Engineer: How does a nanobody grip a surface that mixes histidines and charged side chains with greasy patches of valine and methionine? That is the problem posed by this site on a bacterial cytochrome c domain-containing protein.

The target sequence: MLRQIFKHISKLFSLLVLTSLLACTNQSEPALQQSVTAPNKPVNYQRWYTTQQVEQGQALYTQYCQACHLANAKGTQSWKKRLEDGSFPPPPLNGTAHAWHHSLEVLMRVIHQGGIPMGGRMPAFGETLSDDEKRAVIAYFQSFWPDEIYQKWAQMNAR

The starting nanobody: QVQLVESGGGLVQAGGSLRLSCAASESIFSSYSMGWFRQAPGPEREFVATIFWGNGFTYYRNSVKGRFTISRDNAKNTVYLQMNNMKPEDTAVYYCAAADDFLIEDPEEVDYWGQGTQVTVSS

In silico complex, binder last:
Amino acid sequence: MLRQIFKHISKLFSLLVLTSLLACTNQSEPALQQSVTAPNKPVNYQRWYTTQQVEQGQALYTQYCQACHLANAKGTQSWKKRLEDGSFPPPPLNGTAHAWHHSLEVLMRVIHQGGIPMGGRMPAFGETLSDDEKRAVIAYFQSFWPDEIYQKWAQMNAR
Amino acid sequence: QVQLVESGGGLVQAGGSLRLSCAASESIFSSYSMGWFRQAPGPEREFVATIFWGNGFTYYRNSVKGRFTISRDNAKNTVYLQMNNMKPEDTAVYYCAAADDFLIEDPEEVDYWGQGTQVTVSS
């Protein structure tokens, strides 16, 4: 009897640990995906990140980001519609929304401080993720960006 | 049809101060983040400062931090750029900008541009 109770407690504890990653449970709508055709630019920028950073970023994204920004960084479908509290749902990070308009510095800052200073619901990860881990998460979601979108971003980011 | 109107440009000595104004239509001011870009001789408009329409969150280009301050006057639907301790490298045409994002740093994201106001800093 005591051994069965201990096994059920262990299973419930594992289930509770998985459920504690649902900090963004208010995010229920699928992301709207858009294809973006960027203007042709003469400079060809190499991707700043390595395959290792993308692989590390995938693991971190799955653990900390995917519950809200969804699989493959697709975000919520109606992300432009404010929620009842006036905040925005988690947007796509796959290059179909606003993320590619922001420098690496700003992307790092948003992960560090979260969205609350800007009226959003995204938690701060500055106490949870190192700077290298934040860069790895960015590398992962940038890996979905079409080359045309990445080139426009890299040109803006280099200024 | 005019959505954004800049004013306050001119000539200033190095170390001096100047304040730019951008009057916006009510619909832009209430729903769009606003900011300032500048264009010196060269190919592209450079981000200077932005202010979020909601809670007034601000973000600055590093080279102007501590010298420039962006602010809003909700009664006048106007955004200001206070420029202190000005340097010759601040010489540019300054453009007011508005976009549907929490902050603006990419000129390709800008939905509305002002016509620009010249700022010249003499050494």

Analyst: It has to cover the nonpolar patches while giving partners to the polar groups it buries. Every structure and binding outcome here is computed, not measured. Numbering is sequential along each chain, with no antibody scheme.

Engineer: Each trial alters the best design so far, the incumbent. What does F57Y do in CDR2?

Analyst: It is expected to be a stronger binder and becomes the incumbent. The phenylalanine lies against target R109 and M118. Tyrosine keeps M118, leans on target P117 and hydrogen-bonds to Q113, so its hydroxyl probably supplies the gain. Framework K65 also comes near target R109, a potentially repulsive pairing.

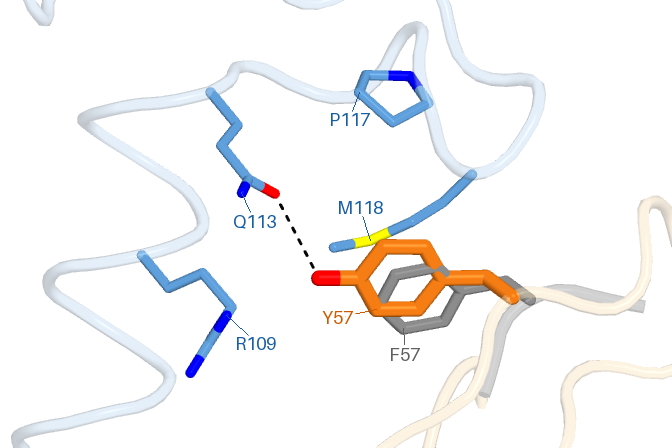
F57Y near target R109, Q113, P117 and M118, with the old side chain gray, the new one orange and target residues blue. Dashes in these pictures mark polar contacts in a single prediction; only those that persist from model to model count as bonds in the text.

Engineer: What about Y59I/L103Y, in CDR2 and CDR3?

Analyst: That is expected to be a far weaker binder. Binder Y59 hydrogen-bonds to target E105 and covers V106 and R109, while binder L103 also meets V106. The variant has no reliable placement. Isoleucine cannot make that hydrogen bond, and tyrosine may crowd position 103, but either could be responsible.

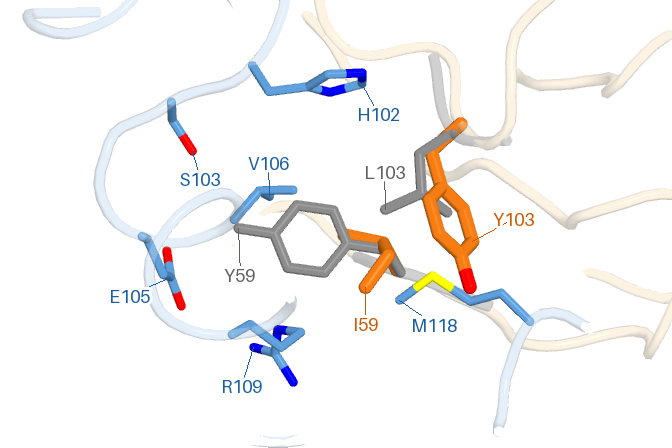
Y59I/L103Y laid onto the earlier pose, near target E105, V106 and R109.

Engineer: And Y57T/L103Q?

Analyst: Again a far weaker binder is expected. Threonine keeps none of the tyrosine's contacts, while glutamine leaves target V106 to hydrogen-bond with R109. The nanobody shifts, and its Y59 loses target E105 and V106. The new bond apparently cannot repay those losses.

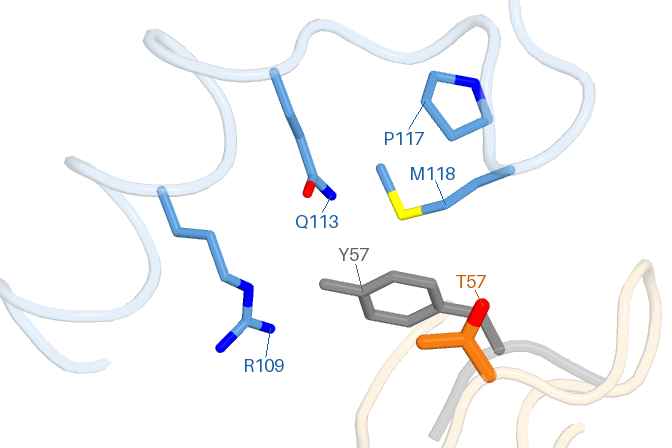
Y57T with target R109, Q113, P117 and M118.

Engineer: How does F102L/P107T fare in CDR3?

Analyst: The variant is expected to be a weaker binder. Binder F102 nestles among target H102, V106, V110 and M118, whereas leucine meets F88 instead. Position 107 loses a faint touch with target R159, and neighboring contacts rearrange. Leucine may fill the ring's space poorly, though removing proline could also loosen the loop.

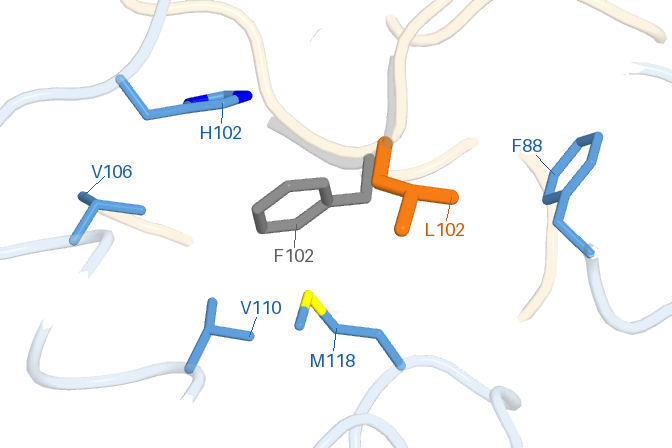
F102L with target F88, H102, V106, V110 and M118.

Engineer: What about the binder's E105D, also in CDR3?

Analyst: It is expected to be a far weaker binder. Glutamate hydrogen-bonds to target H102 and S103 and lies along them and V106. Aspartate keeps the bonds to H102 and the S103 backbone, but loses the S103 side-chain bond and the packing. Binder L103 leaves V106 too. The charge is unchanged, so reach seems to matter.

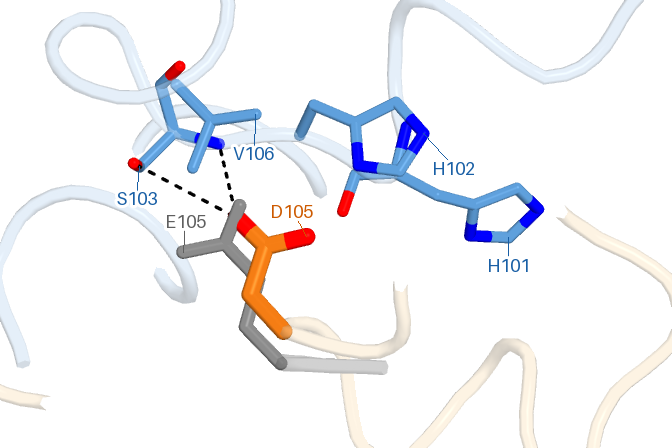
Binder E105D with target H101, H102, S103 and V106.

Engineer: What happens with F102I/D106G?

Analyst: Expect a far weaker binder, with no dependable docking. The pair removes both the central ring and an aspartate that hydrogen-bonds to target H101 and rests against M156. Glycine may also make CDR3 floppier, but the effects cannot be separated.

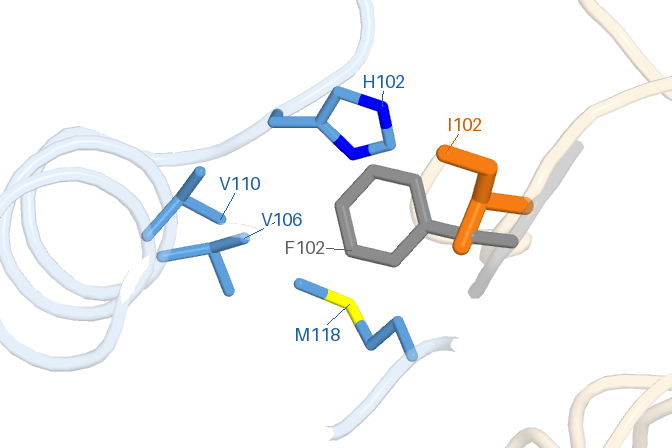
F102I with target H102, V106, V110 and M118.

Engineer: And Y57F/F102W?

Analyst: This one is expected to be a weaker binder. Tryptophan retains target V106, V110 and M118 but cedes H102 to binder L103. Phenylalanine at 57 loses target Q113 and P117. Since that undoes the earlier gain, tryptophan's own effect is unclear.

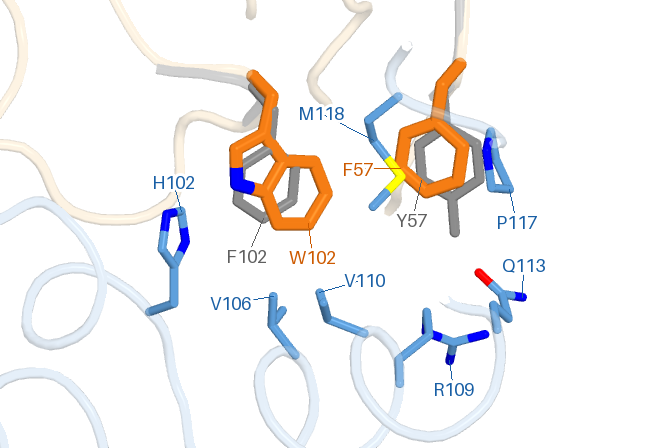
Y57F/F102W near target H102, V106, V110, Q113 and M118.

Engineer: Where does D101G/F102P leave the design?

Analyst: It is expected to be a far weaker binder. Binder D101 sits against target H98 and hydrogen-bonds to H102, right beside the F102 ring. With both replaced, no trustworthy complex emerges. Glycine and proline may reshape the backbone as well as remove contacts.

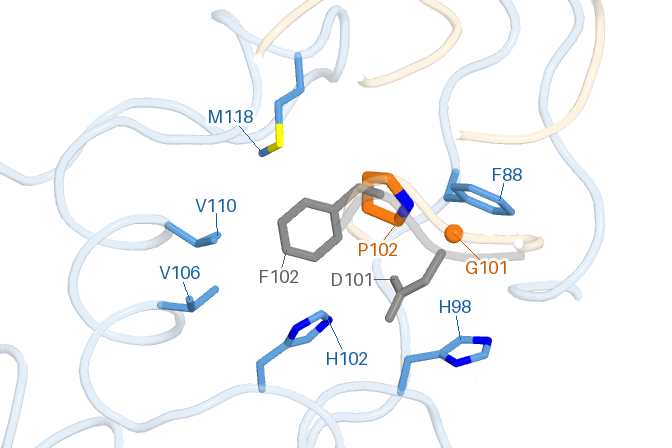
D101G/F102P near target H98, H102, V106, V110 and M118.

Engineer: What of Y57L/D100G?

Analyst: A far weaker binder is expected, and its position is uncertain. Leucine cannot hydrogen-bond to target Q113. Binder D100 bonds to target H98 through its backbone, which glycine retains, so any harm there might come from added flexibility.

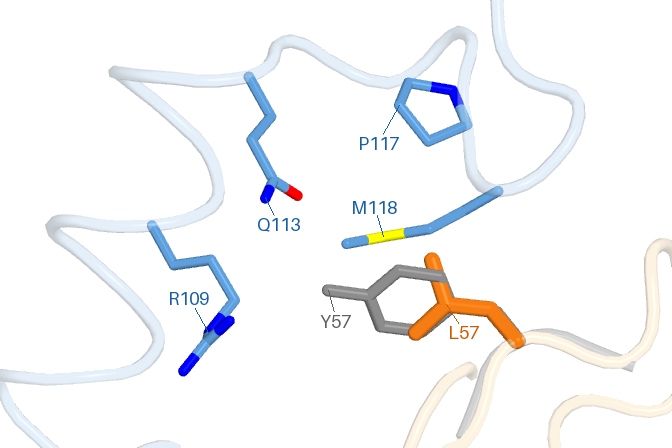
Y57L laid onto the earlier pose, with target R109, Q113, P117 and M118.

Engineer: How about Y57F/E109M?

Analyst: The pair is expected to give a weaker binder. Position 57 again loses its bond to target Q113. In CDR3, methionine stays against target H101 but drops glutamate's hydrogen bond to H98, which binder D101 picks up. The reversion at 57 could account for the decline by itself.

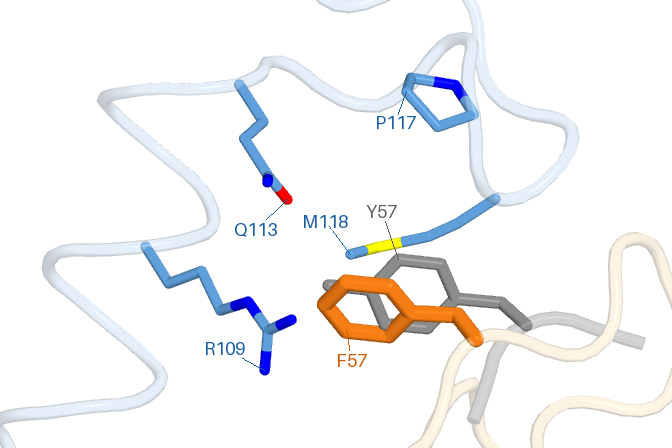
Y57F with target R109, Q113, P117 and M118.

Engineer: And D101E alone?

Analyst: It is expected to be a far weaker binder. Aspartate fits against target H98 and H102, but with glutamate the nanobody finds no convincing placement. An extra methylene may push the carboxylate past its histidine partner.

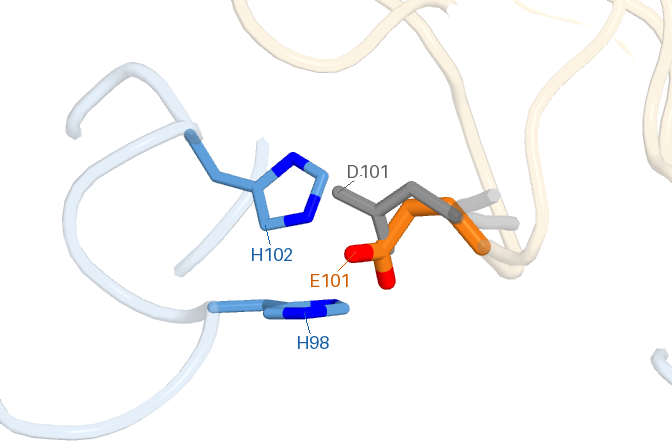
D101E with target H98 and H102.

Engineer: What does Y57H do?

Analyst: That mutation is expected to make a weaker binder. Histidine keeps target M118 but loses P117 and the bond to Q113, probably because it is shorter. Binder K65 no longer sits near target R109, yet any relief falls short.

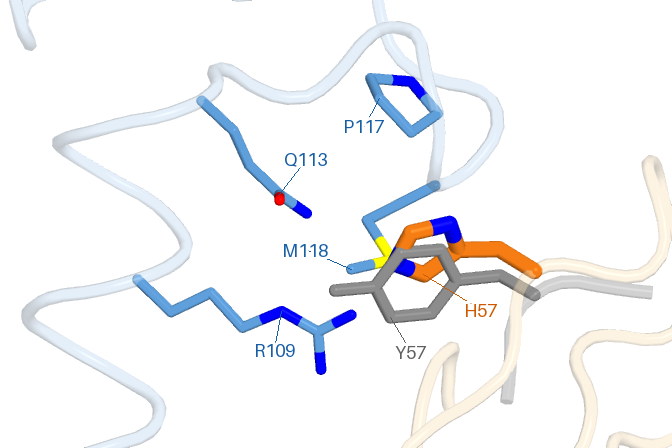
Y57H with target R109, Q113, P117 and M118.

Engineer: What about S31W/N55A, in CDR1 and CDR2?

Analyst: This is expected to be a stronger binder, and both mutations carry forward. Serine has no lasting contact, whereas tryptophan lies against target R82, a pairing that can offer cation–π attraction. Alanine trades asparagine's bond to the target P117 backbone for contact with M118. Binder Y57 also gains a hydrogen bond to target R109. Neither mutation can be credited alone.

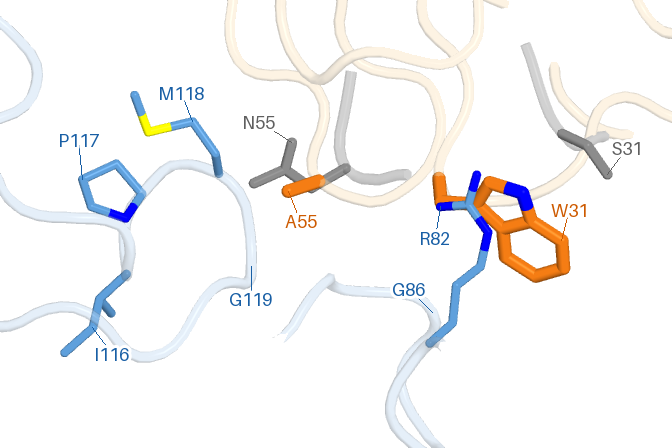
S31W/N55A near target R82, G86, P117 and M118.

Engineer: And Y32I/F52T, in the same loops?

Analyst: The result is expected to be a stronger binder and takes over as incumbent. Position 32 has no persistent target contact either way, and threonine only grazes target M118, which phenylalanine rests against. The contacts do not explain the gain.

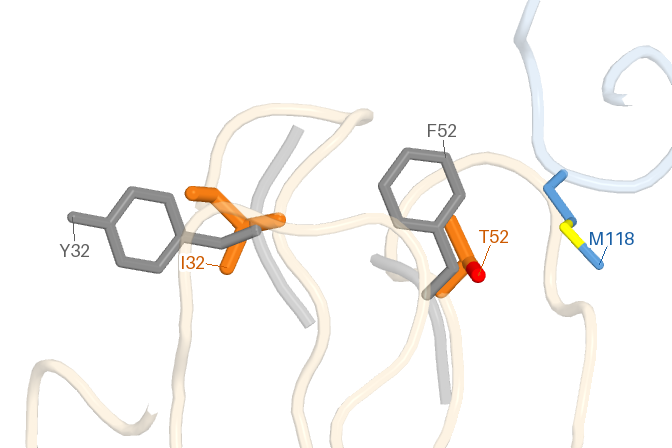
Y32I/F52T with target M118.

Engineer: What does A55I do?

Analyst: It is expected to be a weaker binder. Both side chains meet target M118, so the contacts give no clear reason. The branched isoleucine may suit this stretch of CDR2 poorly.

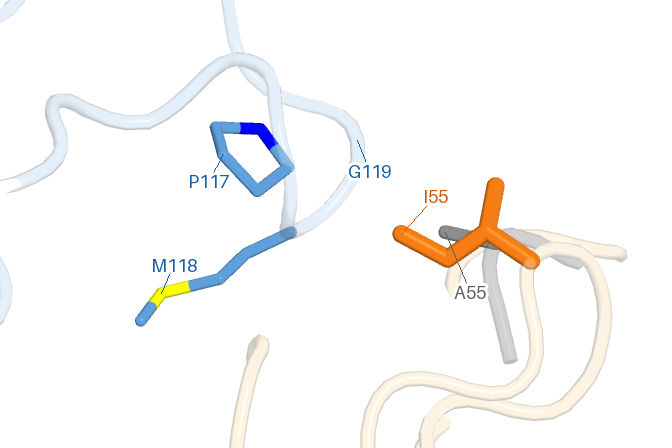
A55I with target P117, M118 and G119.

Engineer: Which design comes out best overall?

Analyst: The one carrying S31W/Y32I/F52T/N55A/F57Y. It is expected to be a far stronger binder than the start, and its interface is predicted with confidence.

Its sequence: QVQLVESGGGLVQAGGSLRLSCAASESIFSWISMGWFRQAPGPEREFVATITWGAGYTYYRNSVKGRFTISRDNAKNTVYLQMNNMKPEDTAVYYCAAADDFLIEDPEEVDYWGQGTQVTVSS

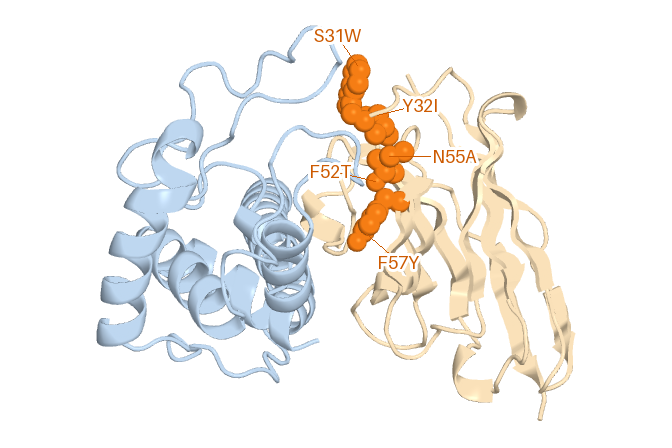
The final complex, with the target pale blue, the binder pale orange and side chains that differ from the start as orange spheres.

Engineer: So what does this target want from a binder?

Analyst: The predictions favor aromatic rings over its nonpolar patch and acids of the right length beside its histidines. Binder Y57 covers target P117 and M118 while bonding to R109 and Q113. Binder F102 sits among target H102, V106, V110 and M118, and binder Y59 bonds to target E105, though both are changed only in pairs.

The binder's short D101 suits target H98 and H102, its longer E105 suits S103, and its D106 meets H101. Salt bridges join binder E44, D100 and E108 to target R159, R82 and K152, respectively. Binder W31 against target R82 is favored together with a small A55 against M118, as is the pairing of binder I32 and T52.

Avoid swapping aspartate and glutamate at binder 101 or 105, replacing the tyrosine at 57, or putting isoleucine at 55. Every variant that adds glycine or proline to CDR3 is also predicted to bind far more weakly, although other mutations accompany each.